# Designing an antibody Fv against an Alcaligenaceae integrase DNA-binding domain-containing protein

Target sequence: MGFPTDLKIRTLSSDAKEQLLNDGDGLYLRVRASSKSWLYRYKSGEKQIKIGLGAYPTVTLAMARALTKEANALRAQSIHPQDAR

Starting Fv, with heavy (HC) and light (LC) chains each numbered sequentially: VH: EVQLQESGPSLVKPSQTLSLTCSVTGDSGDDDFPSWIRKFPGNKLEYMGYIFYEGFTYYHPSLKSRISITRDTSKNQHYLQLSSVTTEDTATYYCANFFEAYWGEGTLVTVSA VL: DIVLTQSPATLSVTPGDSVSLSCRASQSKKYFGHWYQQKSHESPRLLIKYVSFLESGIPSRFSGSGSGTDFTLSINSVETEDFGMYFCQQFNIWYNTFGGGTKLEIK

Computed backbone of the complex, before any changes:
Amino acid sequence: MGFPTDLKIRTLSSDAKEQLLNDGDGLYLRVRASSKSWLYRYKSGEKQIKIGLGAYPTVTLAMARALTKEANALRAQSIHPQDAR
Amino acid sequence: EVQLQESGPSLVKPSQTLSLTCSVTGDSGDDDFPSWIRKFPGNKLEYMGYIFYEGFTYYHPSLKSRISITRDTSKNQHYLQLSSVTTEDTATYYCANFFEAYWGEGTLVTVSA
Amino acid sequence: DIVLTQSPATLSVTPGDSVSLSCRASQSKKYFGHWYQQKSHESPRLLIKYVSFLESGIPSRFSGSGSGTDFTLSINSVETEDFGMYFCQQFNIWYNTFGGGTKLEIK
């Protein structure tokens, strides 16, 4: 089950501690006391990869989902950041 | 607000390794991609690559054999090394954050004998 | 990778003119492009993010639009401070590319 509408997201806040709200497919909304931002998470080997996708509301739910969909499609083709070592 | 500042030599000889440091003040940047970009004479921009945490990078295919981007999160710094430089590597080098589009002031590096 | 082609390479105008700068992508993009201005001896300055969002502090005479493969930066009534280079950029999580730039210069 994905997120509610942008209206519900707009009203979210978190006091002192951040919250991660799962939209599915690796997309999360990170909610802090005075900010909301998008996060894309996936596993690569043993590591949990976390990638910031920009701030809400400039990056809307639709935009964040589009970035996530593209990232998942590219990973399915084995296109991802390479280890520099 | 995030501020970025490049530092390193302004003159490098051919075949040497170009080494630059980006110092970041403000946000720790753990969710964004420390990045390097260069502008050639003639105003062309090239996105050189980024690192989003230690050990995971993306490099422009033309640079992949010569480039290394690393970071030290305890110092809020990230680093560029470009080996075997030629005069074609003469450019203004910028560090940047990938998605937030913050750029450093840039540093001109000339590769000359 | 996505190739961005900017046109024209140079645009000569008189202050007060309105202009449009073109950026064409080799593949369709929906949301993920920025526009930058760069004046001599300065770092690039973000003008427009995500195709059409005006960056804070940028005059309202700047606007961005586009869809598919065609993206436009518009400057309504060019001012003398607007002369310089303009770059488009596209990105996703893995790729980031720049257009070749358009030089806006005084006629």

Nothing here rests on binding measurements: every structure and every outcome is a prediction.

## HC CDR1 and the LC loops

What do HC D30→P and LC N92→E do to the starting design, the first baseline?

Result: The mutant is a poorer predicted binder. HC D30 only grazes target R30, while LC N92 hydrogen-bonds to target E70. The mutant cannot be placed reliably, but a glutamate beside E70 would plausibly be repelled.

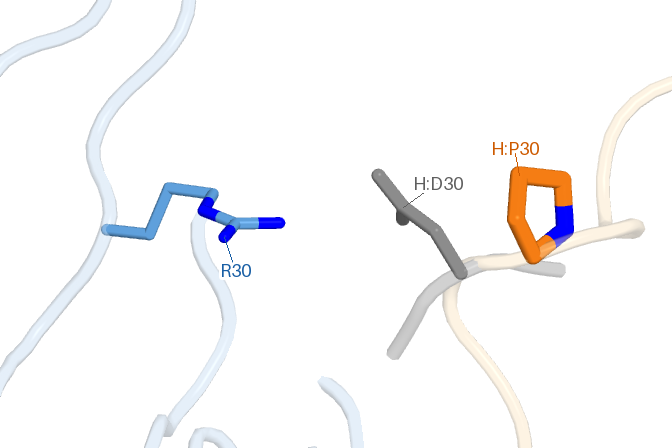
HC D30→P is overlaid on the baseline pose near target R30, with the old side chain gray, the new orange and the target blue. These views use one predicted model apiece and draw its polar contacts as dashes; some don't hold up in repeat predictions, and the text doesn't count them.

What happens with HC G29→E, HC E100→Y, LC F53→T and LC W94→F?

Result: This is a better predicted binder and becomes the baseline. HC G29 has no stable contact, whereas glutamate there forms salt bridges with target R30 and R32; HC D30 also gains one with target K50. LC F94 keeps the tryptophan's target partners (Y42, I51, L74, R75, H80, P81) and adds Y40 and A71. HC position 100 stays marginal, and LC T53 loosens contact with target T58. Charge pairing and a better-fitting ring may both help, though neither is isolated.

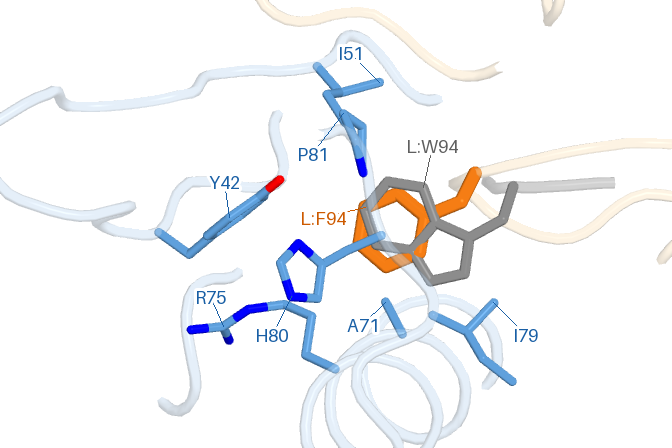
LC W94→F is shown among target Y42, I51, A71, R75, H80 and P81.

How does HC Y58→S fare with LC N92→Y?

Result: The pair gives a far poorer predicted binder. In the baseline, HC Y58 rests on target P81, and LC N92 on target E70 and L74. With no dependable mutant structure, lost ring packing and crowding against the helix are only inferences.

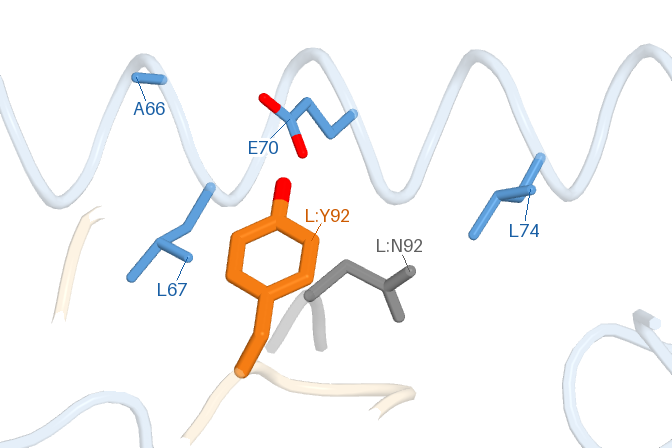
LC N92→Y appears beside target A66, L67, E70 and L74.

What follows from HC E29→W, HC F52→I, LC F91→L and LC F94→Y?

Result: The mutant is a far poorer predicted binder, and its placement is uncertain. Tryptophan cannot reproduce the salt bridges of HC E29. The rings of HC F52 (on target I49, I51 and P81) and LC F91 (on target L67) disappear, and LC Y94 would bring a hydroxyl into a largely nonpolar pocket. Any of these could contribute.

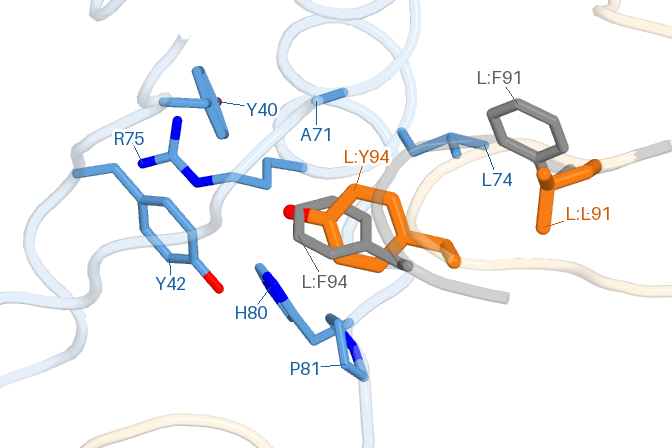
LC F94→Y and LC F91→L are drawn with target Y40, Y42, A71, L74 and P81.

## HC CDR2, HC CDR3 and the LC aromatics

What is the effect of HC F56→T with HC F99→L?

Result: They make a poorer predicted binder. HC F56 spans target S44, K47, I49 and P81–D83, while threonine holds no lasting contact. HC L99 only brushes target G52 and L53, where phenylalanine sits closely. The Fv shifts and HC CDR1 loses salt bridges, suggesting that one or both rings help position it.

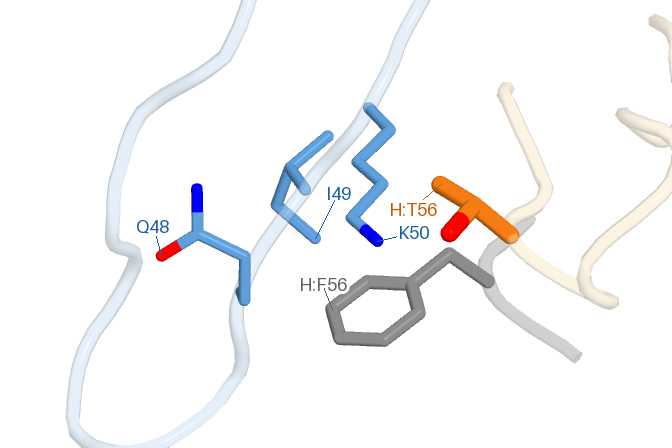
HC F56→T is shown near target Q48, I49 and K50, with the baseline overlaid on the mutant pose.

How do LC Y50→K and LC F94→L compare with the baseline?

Result: The combination is a far poorer predicted binder. LC Y50 covers target T58, V59 and M63, and LC F94 fills the pocket beside target Y42. No trustworthy pose emerges, but lysine may suit the uncharged patch badly, and leucine may underfill the pocket.

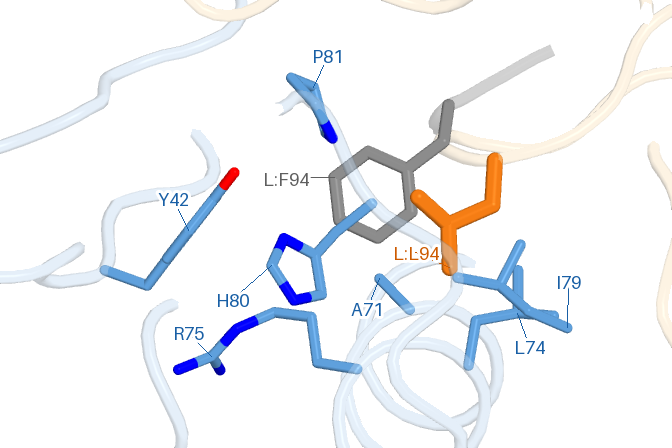
LC F94→L is overlaid on the baseline pose among target Y42, A71, L74, R75 and P81.

What about HC F56→I with LC Y31→F?

Result: This mutant is a far poorer predicted binder, with no settled position on the target. Branched isoleucine may not match the broad, flat reach of HC F56. LC Y31, which lies on target M63 and A66, loses only its hydroxyl, but that could also matter.

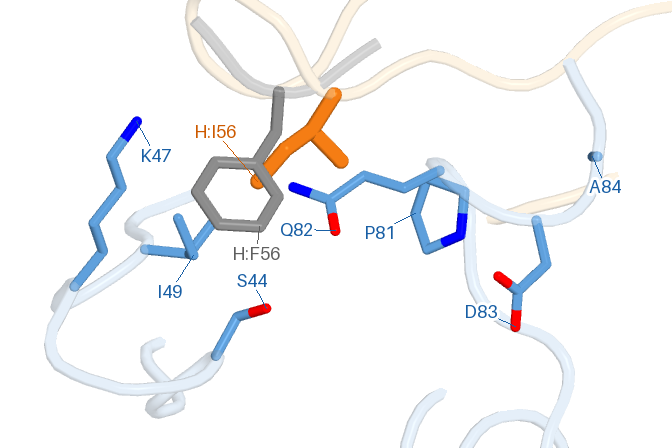
HC F56→I is drawn with target S44, K47, I49 and P81–A84.

What changes with HC E54→D and HC F56→T?

Result: The design becomes a poorer predicted binder. HC E54 lies against target K47 and I49, its backbone hydrogen-bonding to K47; the shorter aspartate merely skims target Q48 and I49. HC T56 makes only glancing contact. Both mutants carrying this threonine fall behind, which points to the missing ring without isolating it.

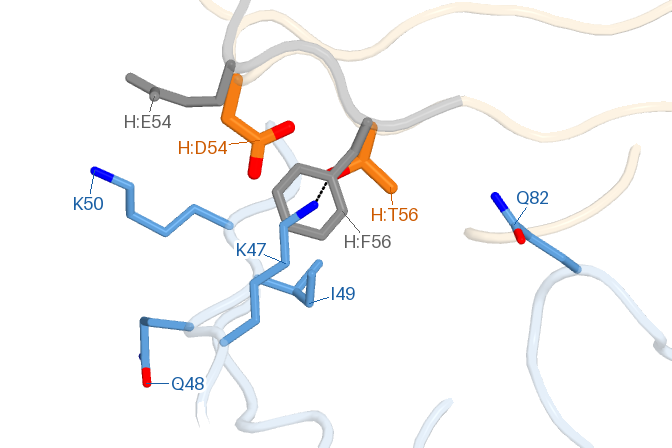
HC F56→T and HC E54→D appear near target K47–K50 and Q82, with the baseline overlaid on the mutant pose.

Where do HC D30→A, HC F99→Y, LC Y31→S and LC Y50→W lead?

Result: Together they yield a poorer predicted binder. HC A30 gives up the salt bridge to target K50, and LC S31 the packing on target M63 and A66. In the shifted pose, HC Y99 gains a hydrogen bond to the backbone of target L53, and LC W50 trades target T58 for L67. The new contacts apparently do not offset the losses.

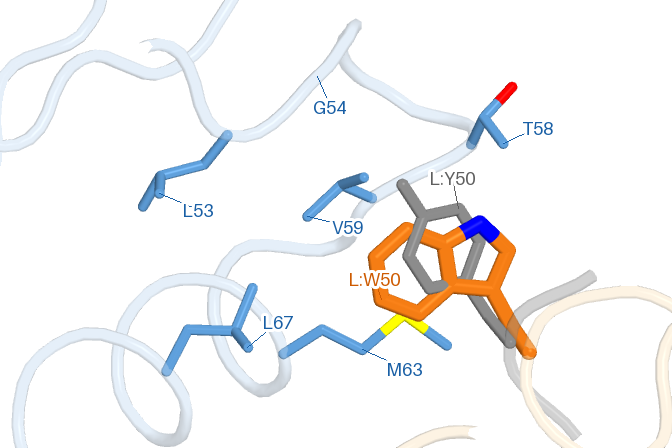
LC Y50→W is shown with target L53, T58, V59, M63 and L67.

How does a mutant with HC E54→D, HC Y58→G, LC Y31→K and LC I93→L behave?

Result: It is a far poorer predicted binder. Baseline LC I93 nestles among target Y40, I51, L53, L67 and A71, where leucine's different branching may fit less well. The other substitutions shorten HC E54 and remove rings from against target P81 and M63. Without a reliable pose, the cause stays open.

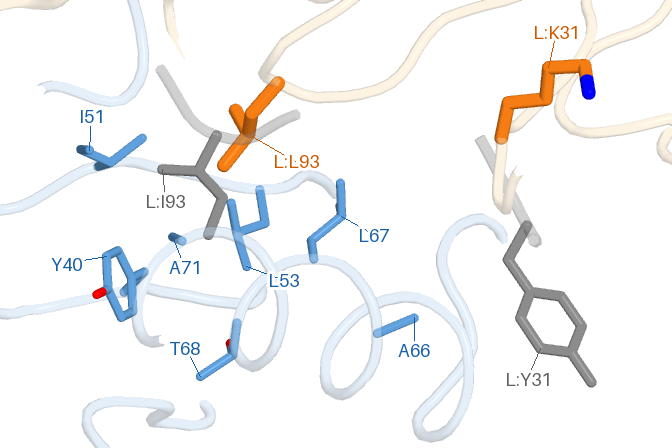
LC I93→L and LC Y31→K are drawn with target Y40, I51, L53, A66, L67 and A71.

## Around the target's P81–Q82 loop

What do HC F56→R and HC T57→A produce?

Result: They produce a poorer predicted binder. Arginine hydrogen-bonds to target Q82 but loses the ring's wide packing, and the backbone hydrogen bond between HC position 57 and Q82 fades. Alanine has the same backbone groups as threonine, so that loss probably reflects the accompanying shift of the Fv.

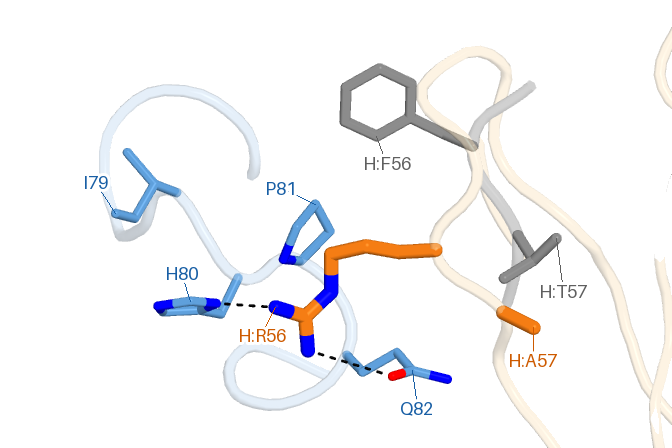
HC F56→R and HC T57→A appear beside target I79–Q82, with the baseline overlaid on the mutant pose.

What comes of HC Y50→T, HC E54→Y, HC T57→D and LC N92→M?

Result: The outcome is a far poorer predicted binder. In the baseline, HC Y50 meets target P81, HC E54 meets target K47 and I49, HC T57 bonds to target Q82, and LC N92 meets target E70 and L74. The mutant's pose is too uncertain to show which disturbance matters.

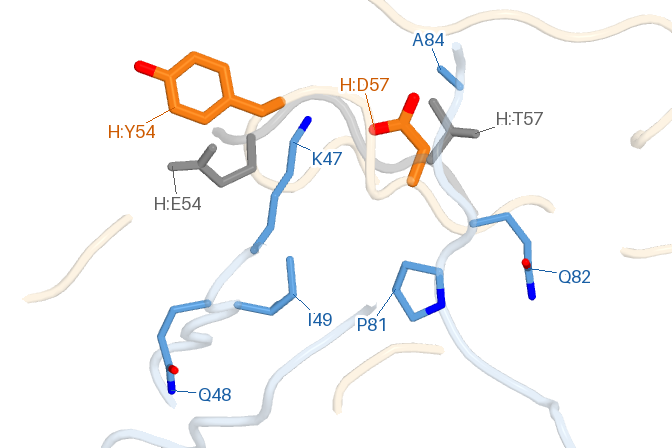
HC E54→Y and HC T57→D are overlaid on the baseline pose near target K47, I49, P81 and Q82.

## The target's I51–L53 strand and neighboring helix

How does HC F52→L fare with LC I93→P?

Result: The mutant is a far better predicted binder and becomes the baseline. HC L52 keeps target I51 and P81 but releases I49. LC P93 keeps target L53, L67 and A71, leaves Y40 and I51, and adds E70. HC E54 also gains a hydrogen bond to the backbone of target K50. Proline may stiffen its loop and leucine may let HC CDR2 settle, but their contributions cannot be separated.

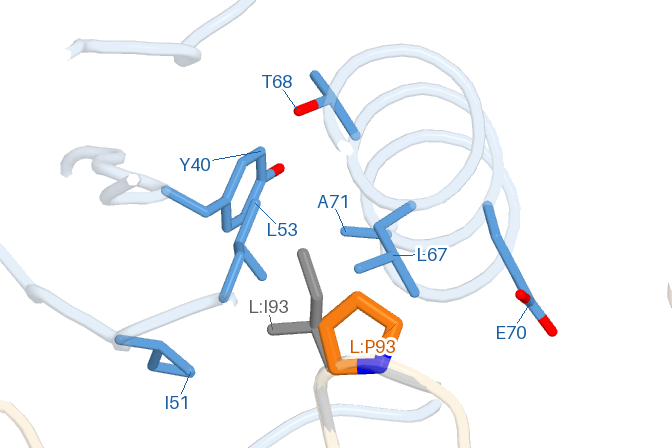
LC I93→P is shown among target Y40, I51, L53, L67, E70 and A71.

What is the effect of HC D31→V with HC L52→M?

Result: The pair makes a far poorer predicted binder. HC D31 forms a salt bridge with target R30 and a backbone hydrogen bond with target G52; valine keeps neither. HC M52 trades target P81 for K50, and the neighboring acids in HC CDR1 lose bridges to target R32 and K50. The aspartate may therefore anchor its whole loop.

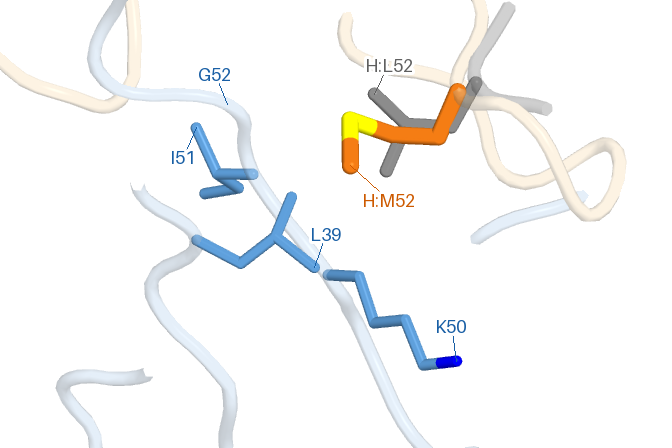
HC L52→M appears near target L39 and K50–G52, with the baseline overlaid on the mutant pose.

What happens with LC F32→I and LC P93→L?

Result: This is a far poorer predicted binder. LC F32 lies on target M63, A66 and L67, whereas isoleucine finds no steady partner. LC L93 reaches target Y40 but leaves L67 and E70. The Fv moves and HC CDR1 loses salt bridges, perhaps because the hold on the helix loosens.

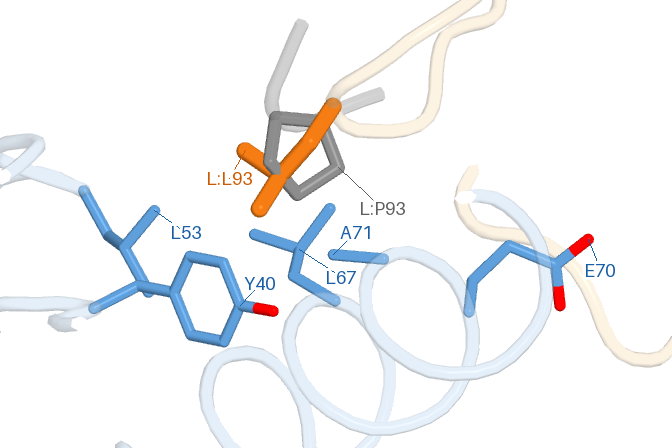
LC P93→L is drawn with target Y40, L53, L67, E70 and A71.

## The whole interface

The best design carries HC G29→E, F52→L and E100→Y with LC F53→T, I93→P and W94→F. It is a far better predicted binder than the start, with a confidently modelled interface.

Final sequence: VH: EVQLQESGPSLVKPSQTLSLTCSVTGDSEDDDFPSWIRKFPGNKLEYMGYILYEGFTYYHPSLKSRISITRDTSKNQHYLQLSSVTTEDTATYYCANFFYAYWGEGTLVTVSA VL: DIVLTQSPATLSVTPGDSVSLSCRASQSKKYFGHWYQQKSHESPRLLIKYVSTLESGIPSRFSGSGSGTDFTLSINSVETEDFGMYFCQQFNPFYNTFGGGTKLEIK

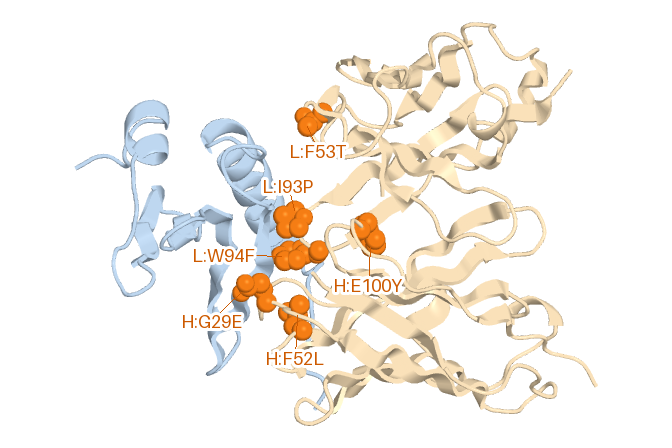
The final complex shows the target in pale blue and the binder in pale orange, with side chains that differ from the start as orange spheres.

Every mutant combines substitutions, so preferences at single positions are inferred. The predictions favor acids at HC 29–31, facing target R30, R32 and K50. They favor phenylalanine at HC 56, spanning target I49 and the P81 loop, and at LC 94, in the pocket lined by target Y40, Y42 and A71. Leucine at HC 52 paired with proline at LC 93 suits the strand and helix.

Around this core, the models prefer aromatic rings: HC Y50 and Y58 on target P81, HC F99 on target L53, and LC Y31, F32 and Y50 around target M63. They argue against neutralizing the acidic loop, swapping these rings for small, aliphatic or charged side chains, putting leucine at LC 93, or replacing LC N92 with a larger or acidic residue beside target E70.